The target is a tetratricopeptide repeat protein from Orientia tsutsugamushi, or possibly one domain of it.

Target sequence: MFKYRPDFLDAYNNKGTALYILEQYQDAIENFDFDIKYQPDFSDAYNNKGIALNKLRQHQEAVESCNLAIKYDSDNVYAYQLANELAKKIKKSNLRIITD

Starting nanobody, numbered sequentially along the chain: QVQLQESGGGLVMTGGSLRLSCAVSGRTSDFYDMAWFRQAPGKEREFVSGMYTIFGSTYSADSVKDRFTISRDKTKNTVYLQMNSLKPEDTAVYYCAAMDAFSGSGPFRPENMAYWGQGTQVTVSS

In silico complex, binder last:
């Protein structure tokens, strides 16, 4: 069964993480978005996208991605660490974290 | 495929210090959350100290948190455990372990770690 799983989904996640390590954050996001398109409940893809968006200072989109990562895996340690990082960067008077 | 190789273990007197090294090969350590575990004879493997790579957060077991420090040298692709104020109860085989930071990283528990080193013995004499 696992031997016949479509490998292209793993390839996009792997390419996205490699691009992230190379600091090519927008290209990383494009690869994570492809994973999300074909596996829309894949918590790791949302988490990885949120981390890359945070590097690009796109904090509102990062919050949205973080919320979806938690929704699809409430045990995703990085999603909660990302939420903490975003809370430090988003001032209460301007923006609100949607984590409830 | 990542491979982990520990070094730096040995015999040390109570109150002494050691620094363990975990050389990461096959892939850069930037992809992994790294942790040290230890196993004394007749006991279960237990968490010692760990580092989440993306935000740099570190955590240590209560029994060692004031004495042991995990760190990483990215240029050498090596993770360290600095062990100070060693006690006889720290005697154990110490293992370096890794889990993929970008593929569902979880709490530092043995069952969540995907890769393990061979271990290095630390013996603390009275």
């Amino acid at each position: 069964m696992f031997k016949y799983r479509p490998d292209f989904l793993d390839a996009y996640n792997n390419k996205g993480t490699a691009l992230y390590i190379l600091e090519q954050y927008q290209d990383a996001i494009e690869n994570f978005d492809f994973d999300i398109k074909y596996q829309p409940d894949f918590s790791d893809a949302y988490n990885n996208k949120g981390i890359a968006l945070n590097k690009l200072r796109q904090h509102q989109e990062a919050v949205e991605s973080c919320n979806l990562a938690i929704k699809y895996d409430s045990d995703n340690v990085y999603a909660y660490q990302l939420a903490n990082e975003l809370a430090k960067k988003i001032k209460k008077s301007n923006l609100r974290i949607i984590t409830d | 495929q990542v491979q982990l190789q520990e070094s730096g273990g040995g015999l040390v007197m109570t109150g002494g210090s050691l620094r363990l090294s975990c050389a990461v090969s096959g892939r850069t350590s930037d992809f992994y959350d790294m942790a040290w575990f230890r196993q004394a004879p007749g006991k279960e493997r237990e968490f010692v100290s760990g580092m989440y790579t993306i935000f740099g957060s570190t955590y240590s077991a209560d029994s060692v948190k004031d004495r042991f420090t995990i760190s990483r040298d990215k240029t050498k692709n090596t993770v360290y455990l600095q062990m100070n104020s060693l006690k006889p109860e720290d005697t154990a085989v110490y293992y370096c372990a890794a889990m993929d930071a970008f593929s569902g990283s979880g709490p530092f528990r043995p069952e969540n770690m995907a890769y393990w080193g061979q271990g290095t013995q630390v013996t603390v004499s009275s």

Every structure and every change in binding here comes from computer prediction, with nothing measured at the bench.

Our first candidate carries I54V in CDR2 and G104N, S105G and P107K in CDR3, and the predicted effect on binding is strongly favorable. Where proline rested on target V77, K107 forms a salt bridge with target D73 and lies against D75. S105 leaned on target Y78, whereas G105 hydrogen-bonds through its backbone to target D44 and V77. V54 keeps target I51 but lets go of Y78, and N104 preserves a backbone bond to target D44.

A positive charge beside acidic residues and a closely fitting backbone both make chemical sense, though we cannot divide the credit. This becomes the incumbent, the design we build on and compare against.

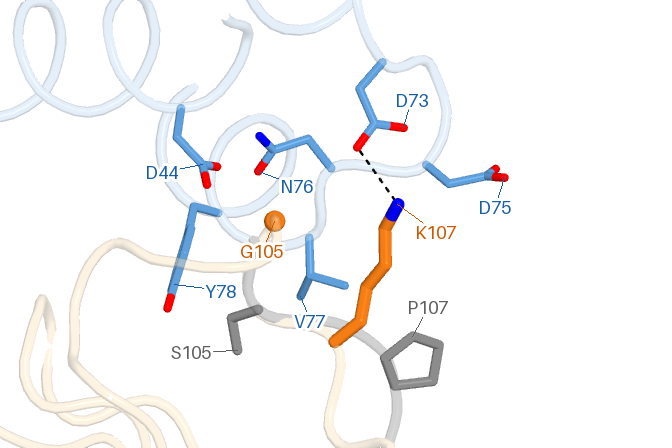
S105G and P107K near target D44, D73, D75 and V77, with old side chains gray, new ones orange and target residues blue. Throughout, dashed lines are the polar contacts of just the one model drawn; the text goes by what most predictions agree on, which may be fewer bonds.

Under T28S, A101L, F102L and N104G, predicted affinity hardly moves. L101 reaches target I21, which alanine did not. L102 gives up target Y20 and a backbone bond to N13, but packs against Y78. Position 104 bonds to target D44 with or without a side chain, and position 28 stays off the interface. Small gains and losses may cancel, and we keep the incumbent.

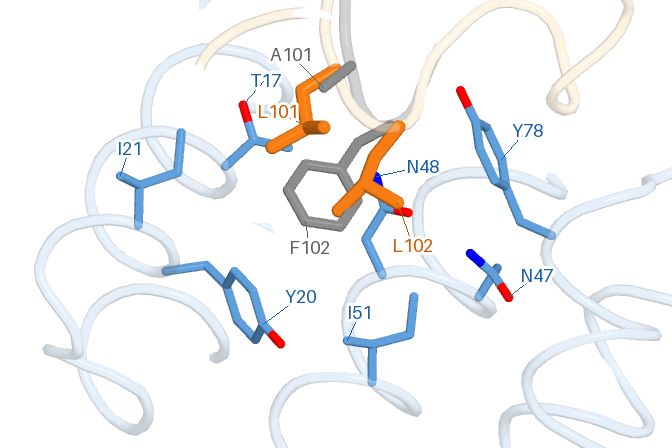
F102L and A101L with target T17, Y20, I21, N48, I51 and Y78.

The variant with G105H and G106S is predicted to perform worse than the incumbent. S106 settles against target V77, but histidine loses the backbone bonds that G105 made to target D44 and V77. Binder F102 and S103 also lose theirs to target Y78. The added side chains probably disturb the way this loop lies, and we keep both glycines.

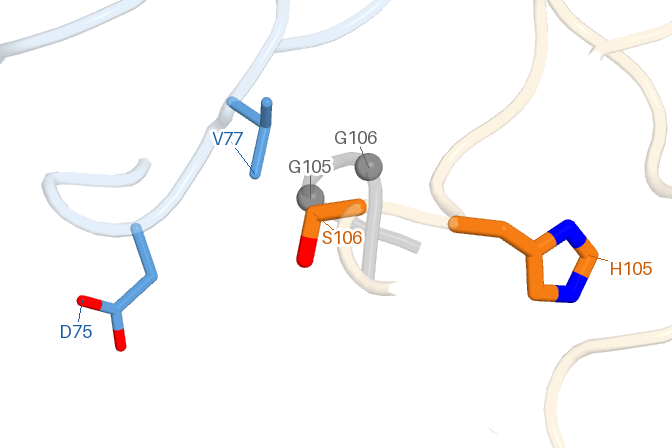
G105H and G106S beside target D75 and V77, with the old binder laid onto the new pose.

Together, Y52R, V54I, S57G and D100G are a large predicted loss for binding. The model cannot place this candidate reliably, so we have only the old contacts to reason from. Binder Y52 lay across target V77, Y78 and Q81, and arginine may be a poor substitute for its ring. That is only a suspicion, and the incumbent stays.

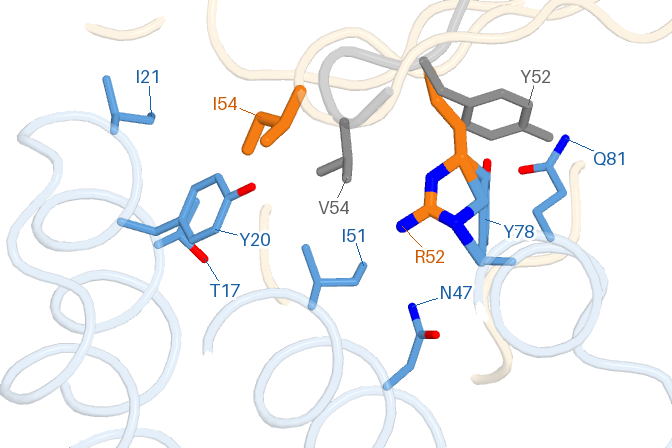
Y52R and V54I among target residues including Y20, I51, Y78 and Q81.

Now we examine D100N with A101L. Modelled binding is enhanced. Position 100 sheds a negative charge but still only grazes target Y78, while leucine again reaches target I21. That hydrophobic contact is an appealing explanation, yet A101L also appeared in a neutral candidate, so removing a charge near an acidic surface may matter too. We carry both forward.

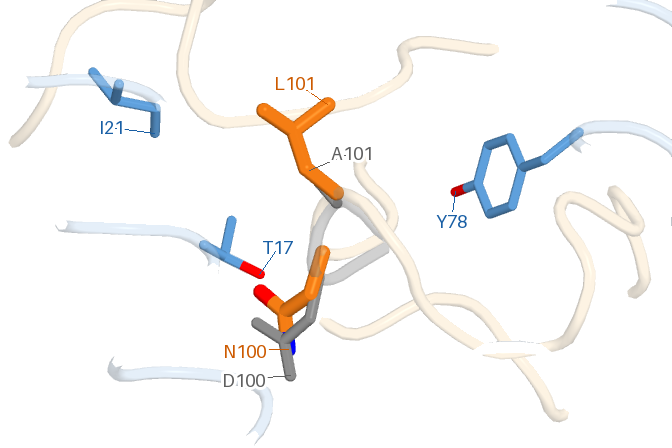
A101L and D100N with target T17, I21 and Y78.

For D33R, F55M, F102L and G106A, the computed effect is strongly unfavorable, and no dependable complex emerges. In the incumbent, binder D33 hydrogen-bonds to target Y78, and binder F55 covers target I51, Q81, L82 and E85. Reversing that charge or removing that ring could each be costly. F102L was tolerated earlier, making it a weaker suspect. We keep none of them.

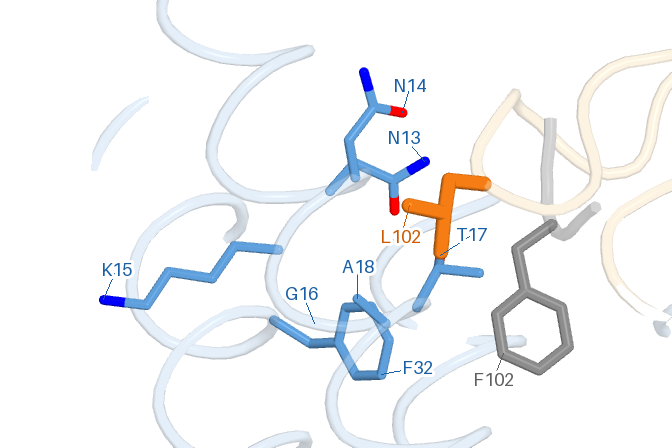
F102L near target N13, T17 and F32, with the variant laid onto the earlier design's pose.

With S29L and F102G, expected affinity moves upward. Position 29 makes no lasting contact before or after. Glycine surrenders the ring's packing on target T17, Y20, F32, N48 and I51, yet retains the backbone bonds to N13, N48 and Y78, and binder F31 gains target A18. The contacts do not fully explain the gain, but they suggest that the backbone is what counts at 102. This pair joins the incumbent.

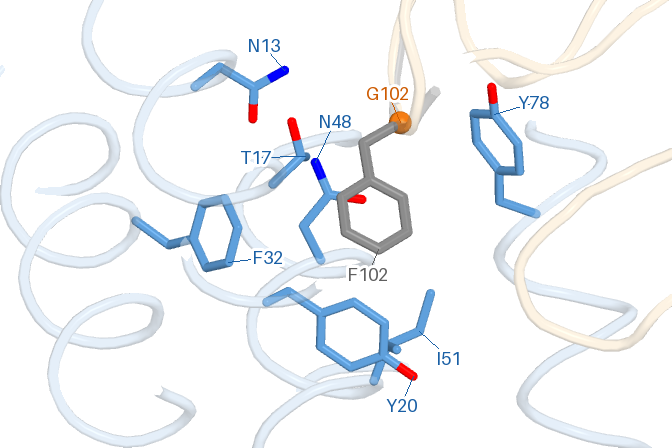
F102G with target N13, T17, Y20, F32, N48, I51 and Y78.

The candidate with Y52E, S57N, G102N and S103K is predicted to perform far worse than the incumbent. It has no trustworthy pose to inspect. Glutamate replaces the ring that covered target V77, Y78 and Q81, and binder 102 and 103, whose backbones held target Y78, change together. Either change might be responsible, and we set the candidate aside.

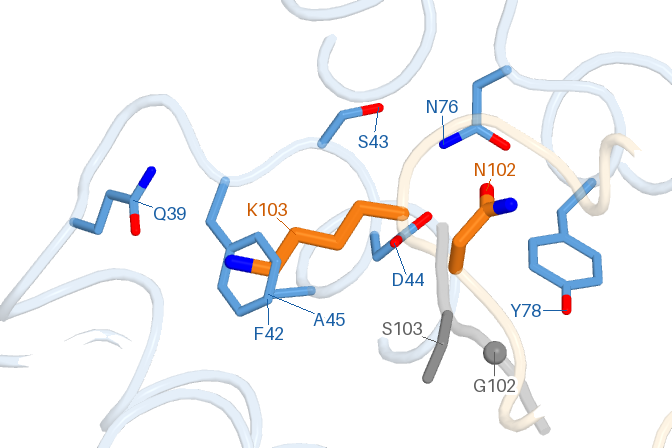
G102N and S103K near target D44, N76 and Y78, with the variant laid onto the earlier design's pose.

V54G, L101V, G102D and G106A amount to a heavy loss in predicted binding. Again the placement is uncertain. Binder V54 packed against target Y20 and I51, and binder L101 against target T17 and I21. Trimming both plausibly uncovers this hydrophobic patch, while aspartate brings a charge close to it. The incumbent stands.

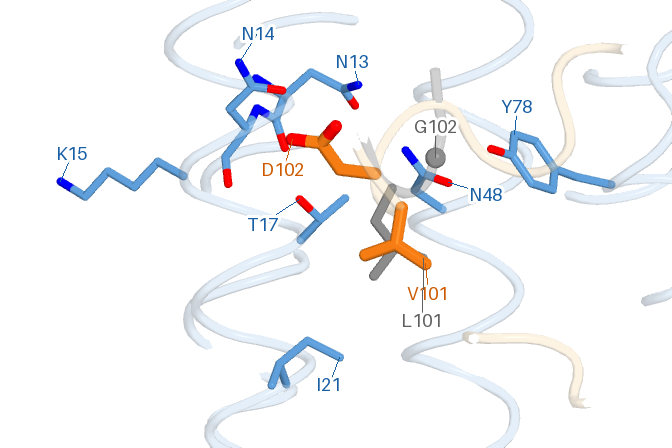
G102D and L101V near target T17, I21, N48 and Y78, with the variant laid onto the earlier design's pose.

Next come Y52G, F55H, M99I and K107F. Computed binding is greatly diminished, and the model settles on no convincing arrangement. The candidate removes the ring at 52, puts a more polar one at 55, and discards the lysine that paired with target D73. With so much changed we cannot name a culprit, and nothing is carried forward.

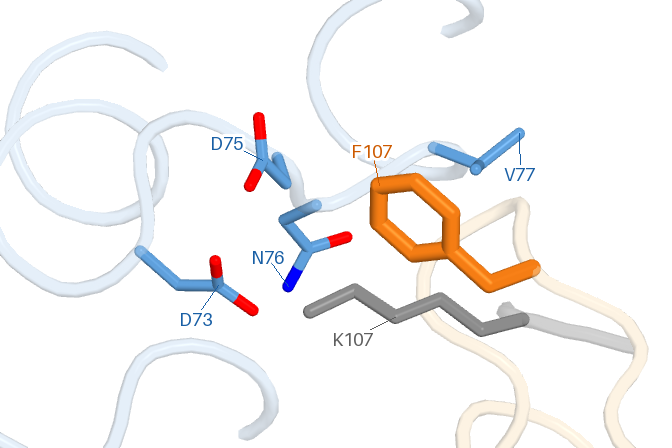
K107F by target D73, D75, N76 and V77, with the variant laid onto the earlier design's pose.

For Y52W and G102T, the predicted effect is about null. Tryptophan covers target V77, Y78 and Q81 just as tyrosine did, suggesting that another broad aromatic ring will serve. Threonine exchanges glycine's backbone bonds for a hydrogen bond to target N48 and packing on Y78. Binder S103 loses its bond to target Y78, while binder T53 and V54 gain theirs. With no clear advantage, we keep the incumbent.

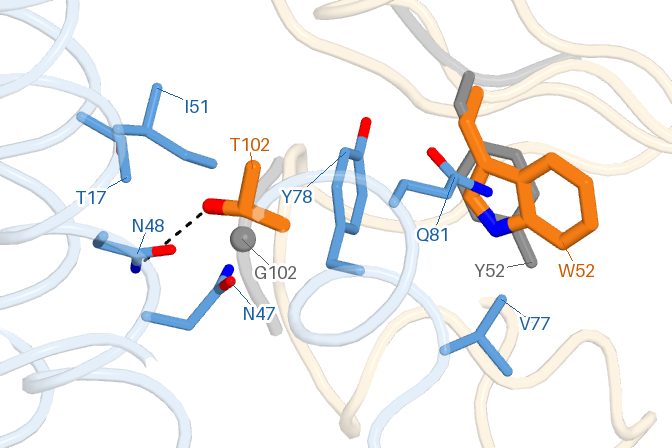
G102T and Y52W with target N48, I51, V77, Y78 and Q81.

Under F31M and G106I, modelled affinity moves sharply downward. Binder F31 sat on target A18 and I21, whereas methionine merely brushes A18. Isoleucine adds bulk at 106 without finding a firm contact, and binder G102 loses its bond to target N48. Lost packing and a disturbed loop could both contribute, and neither substitution stays.

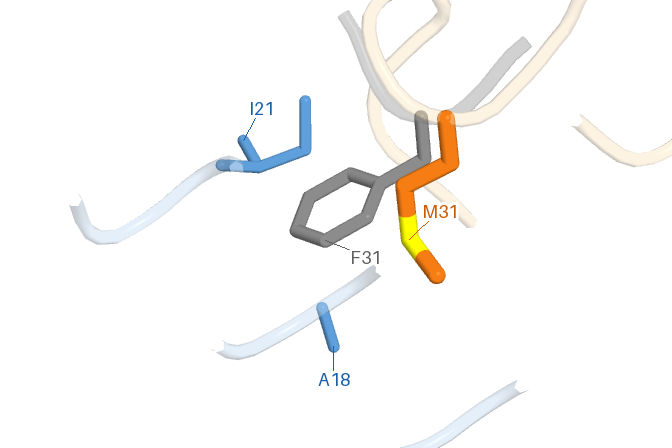
F31M beside target A18 and I21.

The D33M and S57Q variant is expected to perform far worse than the incumbent. Q57 gains packing on target Q81. Methionine still touches target Y78 but cannot replace the aspartate's hydrogen bond, and binder G102 and S103 lose their bonds to that tyrosine too. This suggests that binder D33 helps organize the polar contacts around it, so we keep the incumbent.

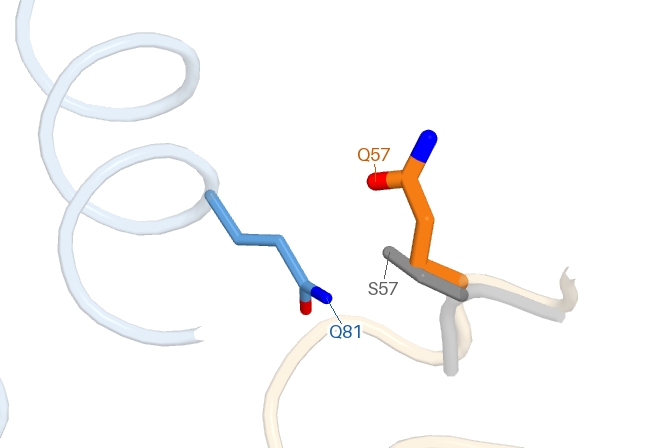
S57Q beside target Q81.

G105R with G106R is a major predicted loss for binding. R106 does form a salt bridge with target D44. But R105 makes no lasting contact, the backbone bonds from 105 to target D44 and V77 vanish, and binder G102 and S103 release target Y78. A new charge pair apparently cannot pay for unseating the loop, and the glycines remain.

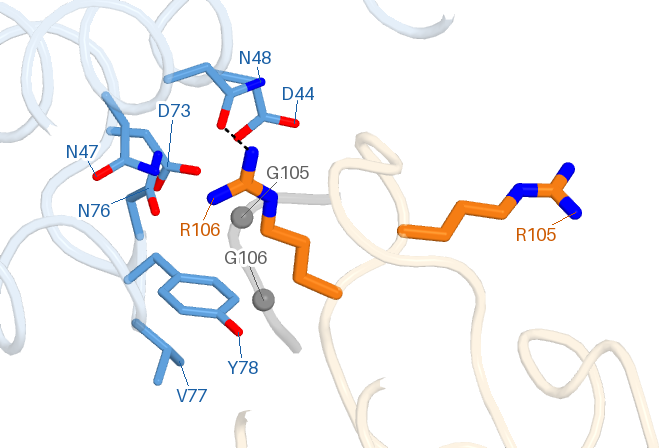
G106R and G105R near target D44, D73, V77 and Y78.

Consider Y59P and G102Q. Predicted binding is essentially unaffected. Binder Y59 only skimmed target Q81, so proline has little to lose there. Glutamine drops the backbone bond to target N13 but keeps those to N48 and Y78, adds a hydrogen bond to N48, and packs against T17 and I51, among others. Extra contacts at 102 need not mean a better design, and the incumbent holds.

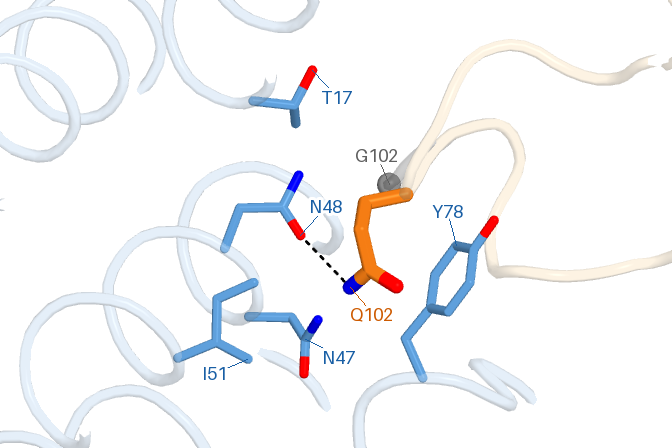
G102Q with target T17, N47, N48, I51 and Y78.

For F55L, Y59R, L101F and G105D, the modelled effect is strongly unfavorable. L55 loses target I51 and L82, R59 finds no partner, and F101 extends to target Y20 and I51. D105 keeps glycine's backbone bonds and adds a hydrogen bond to target N76, but puts a negative charge near target D44 and D73. Binder K107 also loses its salt bridge. Repulsion and thinner packing are both plausible causes, and we leave this candidate behind.

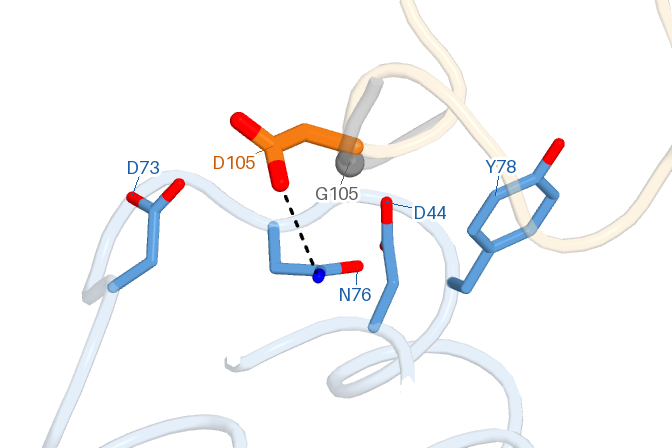
G105D with target D44, D73, N76 and Y78.

With Y52L, G102V, G106V and K107N, expected affinity falls steeply. There is no reliable pose to read. The candidate gives up the ring at 52 and the charge that paired with target D73, and puts branched side chains in place of two CDR3 glycines. Any of these could matter, and the incumbent is unchanged.

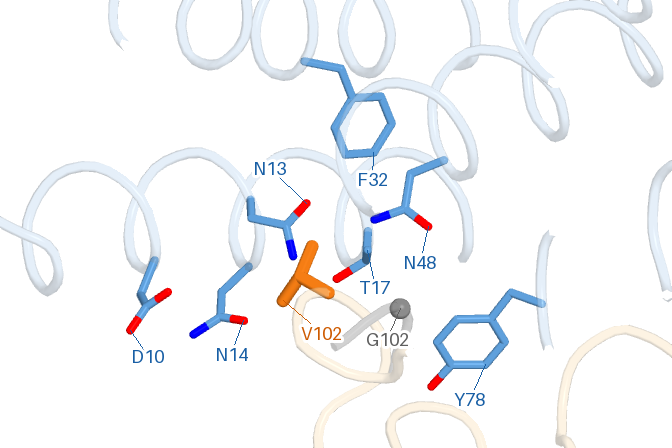
G102V near target N13, T17, N48 and Y78, with the variant laid onto the earlier design's pose.

The L101Y and K107Y variant is predicted to perform far below the incumbent. Y101 touches target T17 and Y78 but abandons I21. Y107 hydrogen-bonds to target D73 and the backbone of D75 and packs on D75 and V77, but cannot form lysine's salt bridge. The new contacts seem to be poor replacements, and we adopt neither substitution.

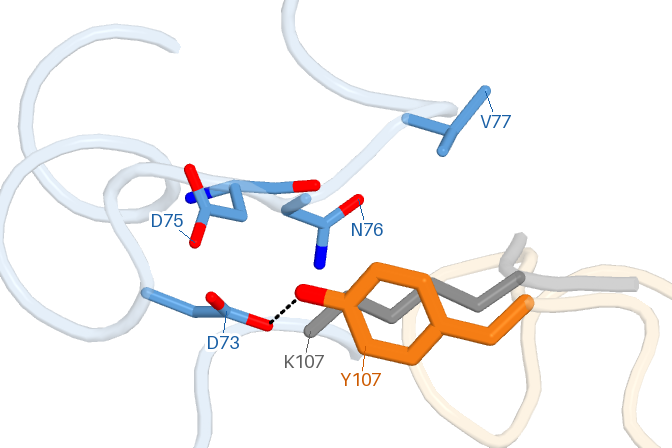
K107Y with target D73, D75, N76 and V77.

The best design overall is therefore the incumbent formed when S29L and F102G joined I54V, D100N, A101L, G104N, S105G and P107K. Its modelled interface is confident, and it is predicted to bind far better than the starting nanobody.

Final sequence: QVQLQESGGGLVMTGGSLRLSCAVSGRTLDFYDMAWFRQAPGKEREFVSGMYTVFGSTYSADSVKDRFTISRDKTKNTVYLQMNSLKPEDTAVYYCAAMNLGSNGGKFRPENMAYWGQGTQVTVSS

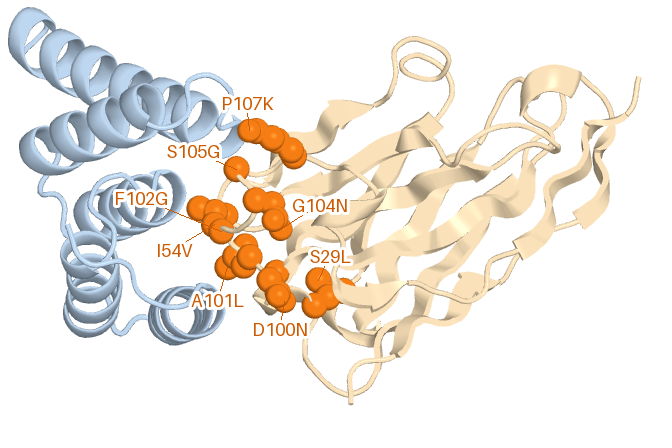
The whole final complex, with the target pale blue, the binder pale orange and side chains that differ from the start shown as orange spheres.

So what does this target want? Our substitutions came in groups, so each preference is an inference. The predictions favor surrounding target Y78 with an aspartate at binder 33, a tyrosine or tryptophan at 52, and backbone hydrogen bonds from 102 and 103. They favor hydrophobic cover on the helices: binder F31 and L101 over target T17, A18 and I21, binder V54 over target Y20 and I51, and binder F55 over target I51 and L82.

In CDR3, they favor glycines at 105 and 106, letting the backbone meet target D44 and V77, and a lysine at 107 to pair with target D73. Position 102 needs no side chain, though it accepts several. The predictions argue against bulk at 105 and 106, negative charge facing target D44 and D73, and giving up the aspartate at 33, the lysine at 107 or the rings at 31, 52 and 55.